Client: The target is peptidyl-prolyl cis-trans isomerase: MSQNKNRPLSQNKNRPRLLLTSHGRAAVLSGPCAKVEPMSMEKPEIDFPGEAPDDMVIDDIVVGTGDEAKAGDTVIVHYVGVAHSSGEEFDASYNRQEPLRFRLGIGQVISGWDQGVVGMKVGGRRQLTIPPHLGYGDRGAGGVIKPGETLIFVVDLLGVR

The starting minibinder is: EDLEKYYSDWYLQFYRRILWFVRKYGAPKEEAIRLFKEWIRDGRPAYVQLEKDGKTYVLLYGI

This is the structural model for those sequences.
């Protein structure tokens, strides 16, 4: 019997699910440590595997060549997050054209991020598939993240301080 | 209000995200200040809600 063809979505491709209008090009900015651009500098599309895994999955889409992020560092990232169950994007720093800065490893972000961003190198792109106990748990968040939701993030490491 | 006198950069990033969010839906800066202060008062929940024109919009920011 063939597989279910439920490709989640519905539609044909002319509608943008992830759109790039990124203008972060030049805008640089800022503290220029070992600045290495991610390969595309574009908002990525996120693929999600079939079943949600029991443990966090880390997949380096691009291994960076710059400084390595370690616990205690301040890191600068772009990211996109989608809910596994629906494929719907719930957040993306790309949409605000403003990277997120946070101190890694101290609980400023969900546990899946504190664990999953460590070891990235600047210029890298990493997919994190985060089970609920390392994300928003059984409570979810405002109907945007359902109870028990697995989260899929793609994180671009732009800088380490 | 002069928020940077009282809040760290980490919290001010969320204020700026809330400000972007309320402006996206046509609400004034004062609404962003209110939502940010409520978020602090309420123990930093994982999301903030904006009611506008009979609809509820949700900003998730507790990554």

Consultant: Every structure and binding outcome here is a computed prediction, with no experimental measurement behind it.

Client: The first trial is L60->W + G62->M. In the binder's second strand, L60 rests against target F90 and I145, while loop residue G62 makes a backbone hydrogen bond to target Y136. What is the predicted effect on binding?

Consultant: Decline. The variant has no reliable placement on the target. Both side chains grow, so crowding is plausible, but either could be responsible.

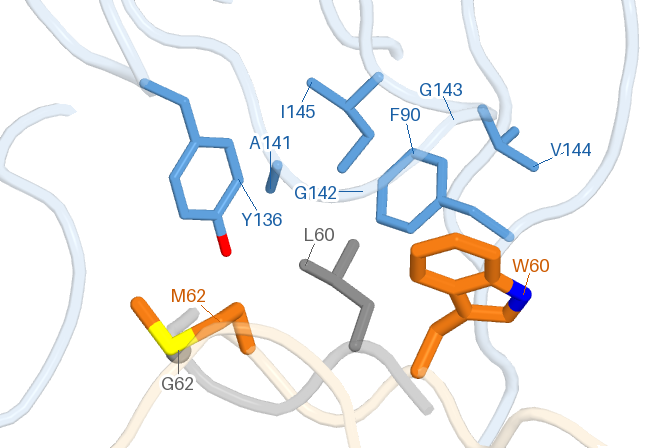
L60->W + G62->M near target F90, Y136 and I145, with old side chains gray, new ones orange and target residues blue. Each close-up shows one of several predicted models, with close polar atoms joined by dashes; a bond that most other predictions lack is treated as absent in the text.

Client: In the binder's first helix, W10 touches target L100, F102 and Q108, and W20 touches target R96. Can W10->F + W20->R out-bind the working design?

Consultant: No, it is predicted to fall far short. No clear pose emerges. Arginine may be repelled by target R96, though the smaller ring at binder position 10 could also matter.

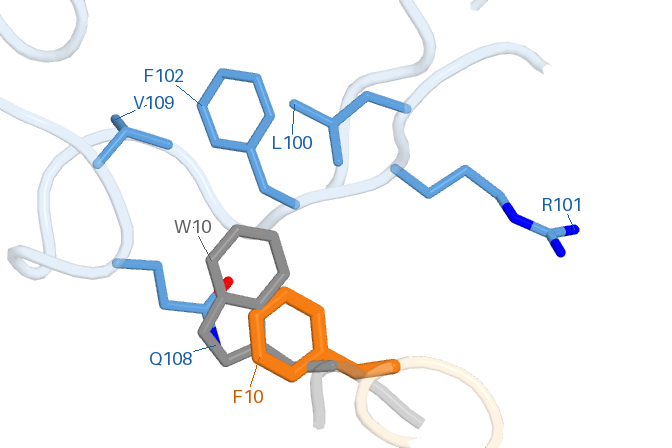
W10->F beside target L100, F102 and Q108.

Client: W20->R + G62->V alters the residues that meet target R96 and Y136. Is that positive, negative or null for predicted affinity?

Consultant: Negative, most likely. The binding geometry is uncertain. Charge repulsion is again possible, and branched valine may resist a backbone shape that glycine allows.

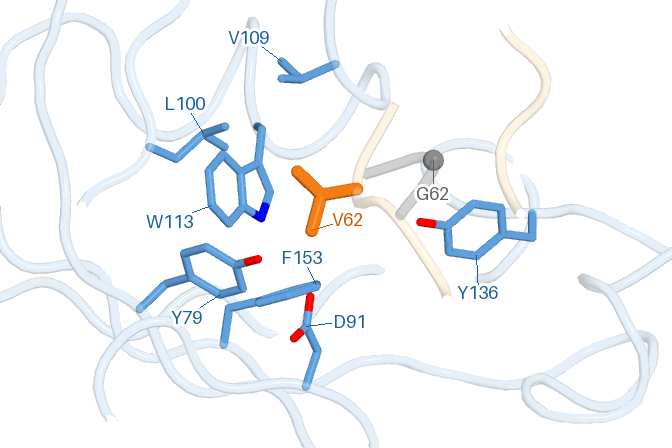
G62->V near target V109, W113 and Y136.

Client: Binder R41, in the second helix, has no steady target contact, and loop residue A46 leans on target Y136. True or false: R41->K + A46->D would outperform the working design.

Consultant: True, it is expected to. D46 forms a salt bridge with target R139, while K41 makes no lasting contact. Binder R16 also settles against target E98, and binder I63 leaves target V109. The new charge pair is a plausible reason, though it isn't tested alone. Both changes enter the working design.

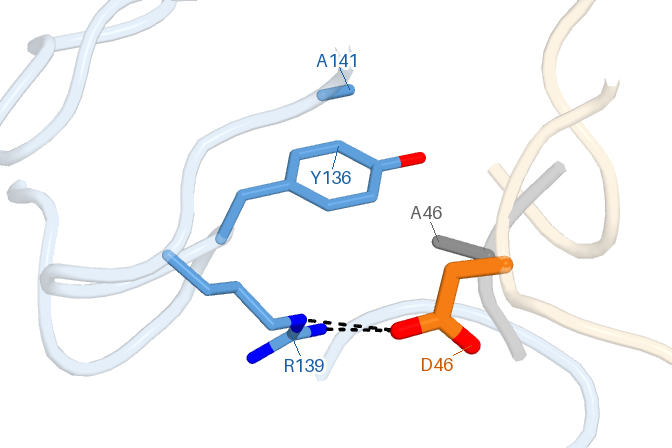
A46->D with target Y136, R139 and A141.

Client: R17->N + D46->A replaces a first-helix arginine lying against the like-charged target R96, and the aspartate paired with target R139. Is this a stronger binder?

Consultant: No, it's predicted to be far weaker. N17 hydrogen-bonds to target R96, but A46 only grazes target Y136 and A141. The lost salt bridge may outweigh any relief from repulsion, or arginine's length may be useful.

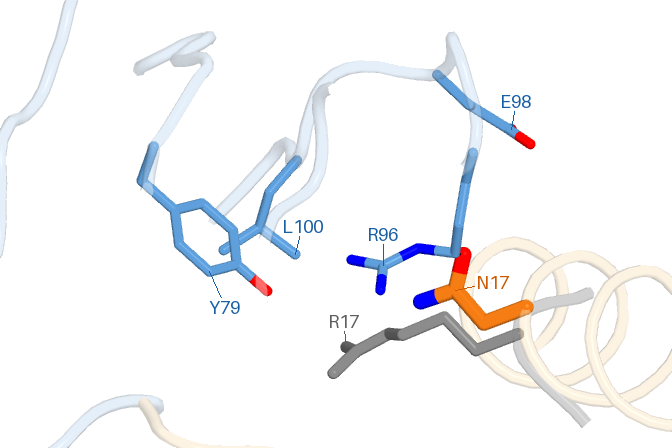
R17->N near target R96 and E98.

Client: W10->F + W20->R returns on the updated working design, where W10 contacts target L100, F102 and Q108, and W20 contacts target N95 and R96. A verdict on the predicted consequence?

Consultant: Decline. It is large again, with no dependable pose. Shrinking one ring and trading the other for a positive charge seems to suit this background no better.

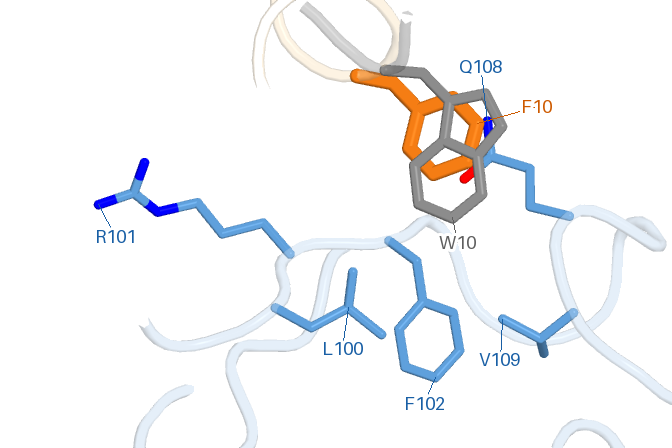
W10->F among target L100, R101, F102 and Q108.

Client: Neither binder D53, in a loop, nor Y57, in the second strand, touches the target consistently. Can D53->I + Y57->N out-bind the working design?

Consultant: No, its computed binding falls far short, and its placement is unresolved. Target contacts don't explain this. Aspartate often suits turns and tyrosine suits strands, so the binder's own fold may suffer.

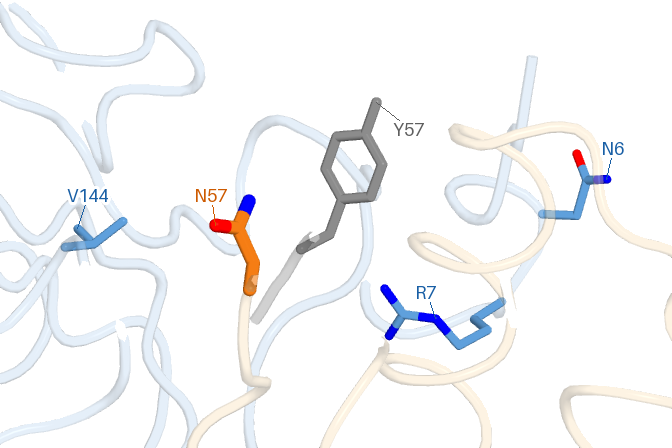
Y57->N with target N6, R7 and V144.

Client: Binder W10 lies against target L100, F102 and Q108, while G62 now just brushes target Q108, V109, I110 and Y136. How does W10->D + G62->K rate for predicted affinity?

Consultant: Positive, most likely. The binder repositions, and D10 has no steady partner. K62 lies along target Q108 and V109, hydrogen-bonds to the backbone of target G107, and bonds through its own backbone to target Y136. Binder W20 and Y47 gain hydrogen bonds to the target backbone at N95 and G142, respectively, and binder I63 reaches target L100. Lysine's long stem and polar tip may suit this partly greasy, partly polar loop, though the changes aren't separated here. Both carry forward.

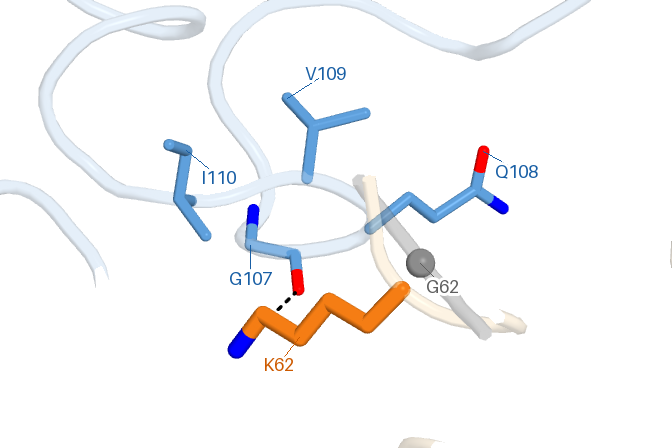
G62->K beside target G107, Q108 and V109.

Client: Binder Y11, in the first helix, has no regular target contact. Is Y11->D a stronger binder?

Consultant: Yes, stronger in the prediction. D11 has no steady contact either, so the effect looks indirect. The pose shifts, and target R101 gains a salt bridge with binder D10 and a hydrogen bond with the backbone of binder D9. Meanwhile, binder D46 and Y47 lose their bonds to target R139 and G142. Extra negative charge may help orient the helix toward target R101. The working design keeps D11.

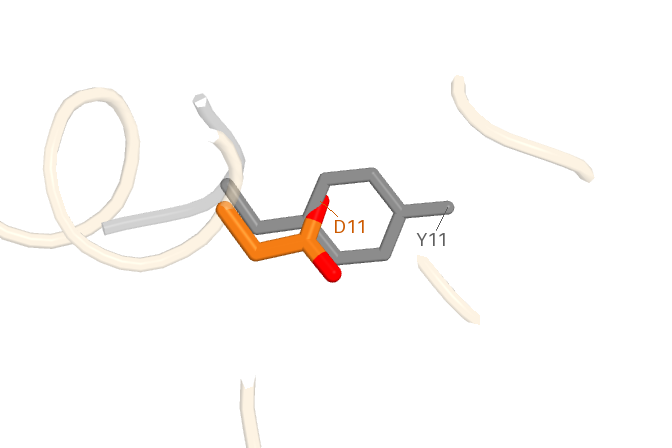
Y11->D, with no target residue near enough to draw.

Client: Binder D10 now pairs with target R101 and hydrogen-bonds to target Q108. Binder W20 touches target N95 and R96, bonding to the former's backbone. True or false: D10->W + W20->Y would outperform the working design.

Consultant: False, it is predicted to underperform. Y20 keeps the same kinds of contact, and W10 returns to target L100, F102 and Q108. As the binder moves, its D9 takes over the salt bridge, but K62 loses its bond to target G107. The added bulk may disturb that polar arrangement, though tyrosine could share the blame.

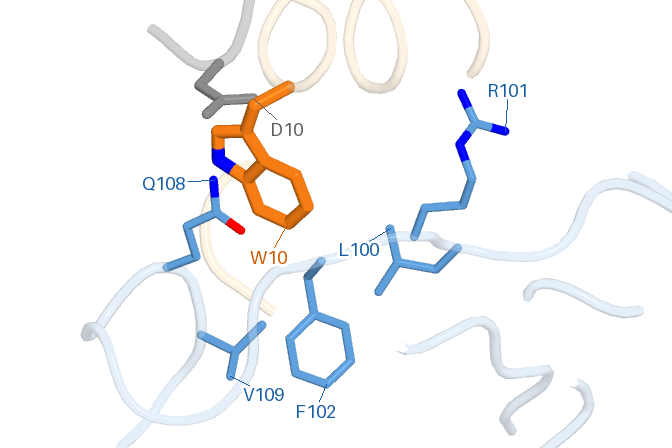
D10->W near target L100, R101, F102 and Q108.

Client: D10->F + K62->G replaces that same aspartate and the lysine engaging target G107, Q108, V109 and Y136. Your prediction for binding?

Consultant: Decline. The drop is large. F10 meets target F102 and Q108, but G62 scarcely reaches the target. In the altered pose, binder D9 and W20 lose their hydrogen bonds too. Aromatic packing apparently cannot make up for these losses.

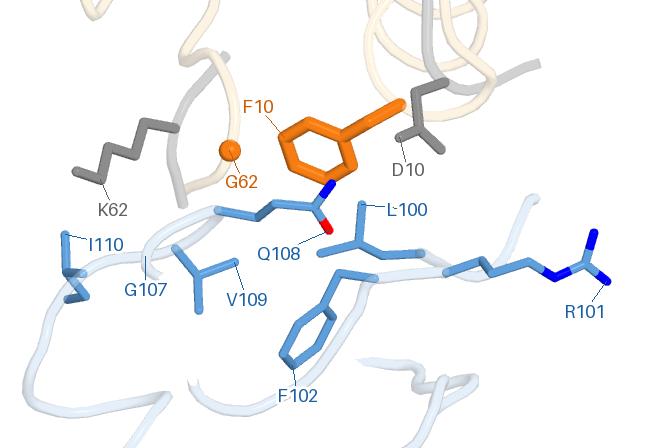
D10->F + K62->G with target R101, F102, G107 and Q108.

Client: Binder W20 contacts target N95 and R96, whereas Q49, in the first strand, has no stable target partner. Can W20->L + Q49->S out-bind the working design?

Consultant: No, it is expected to fall far short. The binder shifts, with L20 touching only target R96 and S49 unengaged. Leucine lacks tryptophan's broad ring and hydrogen-bond donor, which may explain losing target N95. Serine might also weaken the strand.

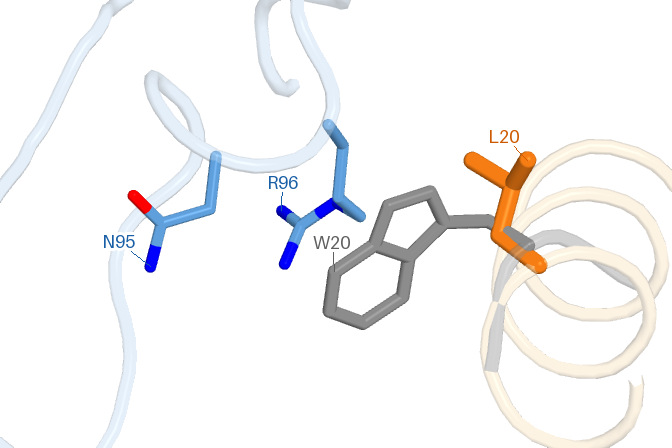
W20->L beside target N95 and R96.

Client: Binder R17 adjoins target R96. The binder's terminal I63 nestles among target Y79, L100, W113 and F153, with a backbone-to-backbone hydrogen bond to target I110. Rate R17->L + I63->T for predicted affinity.

Consultant: Negative, most likely, and by a lot. There is no trustworthy pose. Threonine would bring a hydroxyl into a largely aromatic pocket, a plausible cost, but losing R17 may contribute.

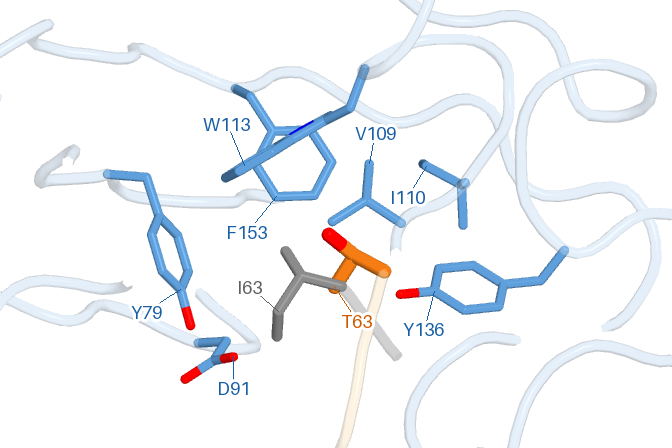
I63->T laid onto the working design's pose, near target Y79, W113 and F153.

Client: Binder V58, in the second strand, sits against target G142 and V144. True or false: V58->Q would outperform the working design.

Consultant: False, its modelled binding is far poorer, with no settled pose. This single change shows that the position matters. Compact, nonpolar valine favors strands and probably fits this close contact better than long, polar glutamine.

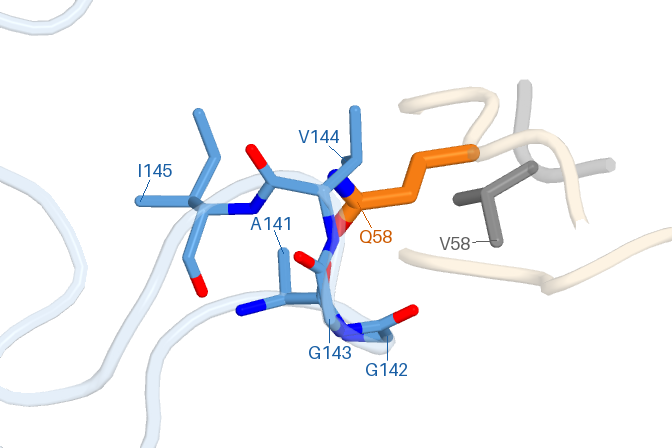
V58->Q overlaid on the working design's pose, beside target G142 and V144.

Client: R16->N + I63->R changes a first-helix arginine salt-bridged to target E98, and the isoleucine in the aromatic pocket. Is it a stronger binder?

Consultant: No, it's predicted to be much weaker, and it cannot be placed with confidence. Asparagine gives up the charge pair, while arginine would push a bulky charge into a hydrophobic site. Either could hurt.

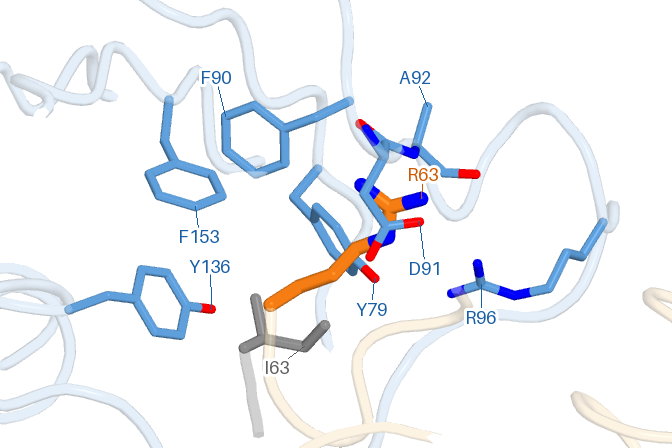
I63->R superimposed on the working design's pose, near target Y79, F90, D91 and F153.

Client: W20->R + K62->G replaces the ring against target N95 and R96 and the lysine along target G107, Q108 and V109. What is the expected binding consequence?

Consultant: Decline. It is steep, and no convincing pose results. The pair probably loosens both the helix and the tail of the binder.

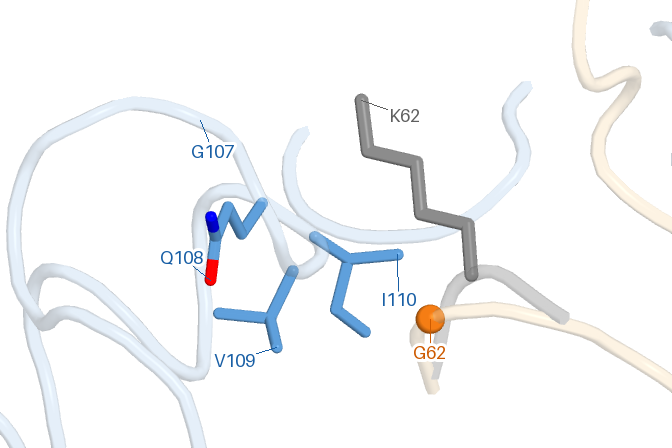
K62->G laid onto the working design's pose, with target G107, Q108 and V109.

Client: Binder I63 occupies the pocket of target Y79, L100, W113 and F153. Can I63->V out-bind the working design?

Consultant: No, the prediction is a tie. Valine keeps those contacts and the backbone bond to target I110. The pose adjusts, with binder Y47 bonding to the backbone of target G142 and binder L60 touching target D91. A slightly smaller branched hydrophobe seems sufficient. The working design retains I63.

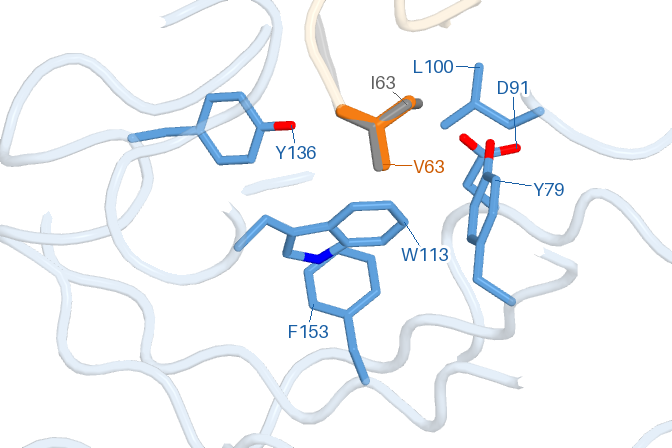
I63->V among target Y79, L100, W113 and F153.

Client: V58->L + I63->M alters the valine against target G142 and V144 and that same pocket residue. Positive, negative or null for predicted affinity?

Consultant: Negative, most likely, and strongly so, with the pose left uncertain. Both replacements are hydrophobic, but they reach farther and lack branching next to the backbone. Shape therefore seems to matter at one or both sites.

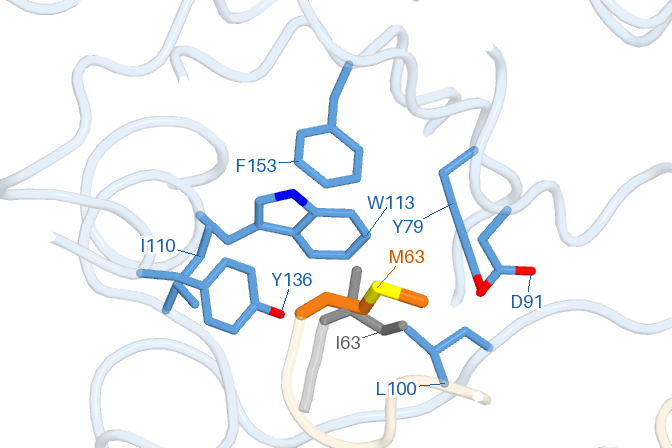
I63->M near target Y79, L100, W113 and F153.

Client: Binder K62 hydrogen-bonds to target G107 and Y136 and rests on target Q108 and V109. True or false: K62->G alone would outperform the working design.

Consultant: False, it is predicted to underperform by a wide margin. G62 keeps only its backbone bond to target Y136, and the displaced binder loses I63's contact with target L100. This isolates the lysine's value, probably in gripping the target loop and seating its neighbor in the pocket.

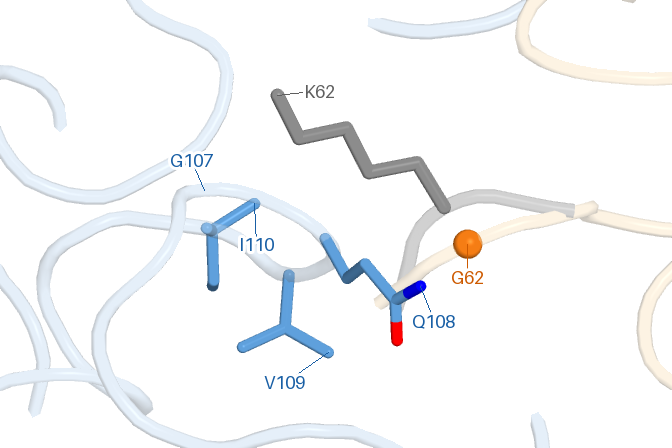
K62->G beside target G107, Q108, V109 and I110.

Client: Which design comes out best overall?

Consultant: The one carrying W10->D + Y11->D + R41->K + A46->D + G62->K. It has a confidently modelled interface and is predicted to bind far better than the start.

Its sequence is: EDLEKYYSDDDLQFYRRILWFVRKYGAPKEEAIRLFKEWIKDGRPDYVQLEKDGKTYVLLYKI

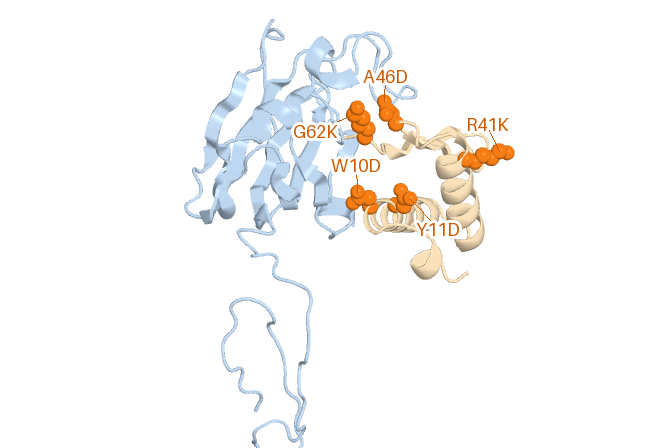
The whole final complex, with the target pale blue, the binder pale orange and side chains changed from the start as orange spheres.

Client: What does this target want from a binder?

Consultant: At the binder's tail, the predictions favor isoleucine or valine at 63 for the aromatic pocket, and lysine at 62 to engage target G107, Q108 and V109. On the strands, they favor compact V58 against target G142 and V144, with binder Y47 and L60 packing nearby.

Along the first helix, the favored arrangement has binder D10 paired with target R101, binder R16 with target E98, and a hydrogen-bonding ring, W20, against target N95 and R96, although those preferences rest on combined changes. Binder D11 appears to help indirectly, while K41 and D46 end up without steady target contacts.

The predictions argue against glutamine at binder position 58 and glycine at 62. Less directly, they disfavor polar or longer side chains at 63 and arginine or leucine at 20. Residues without target contacts also deserve care, since changing them can move predicted binding either way.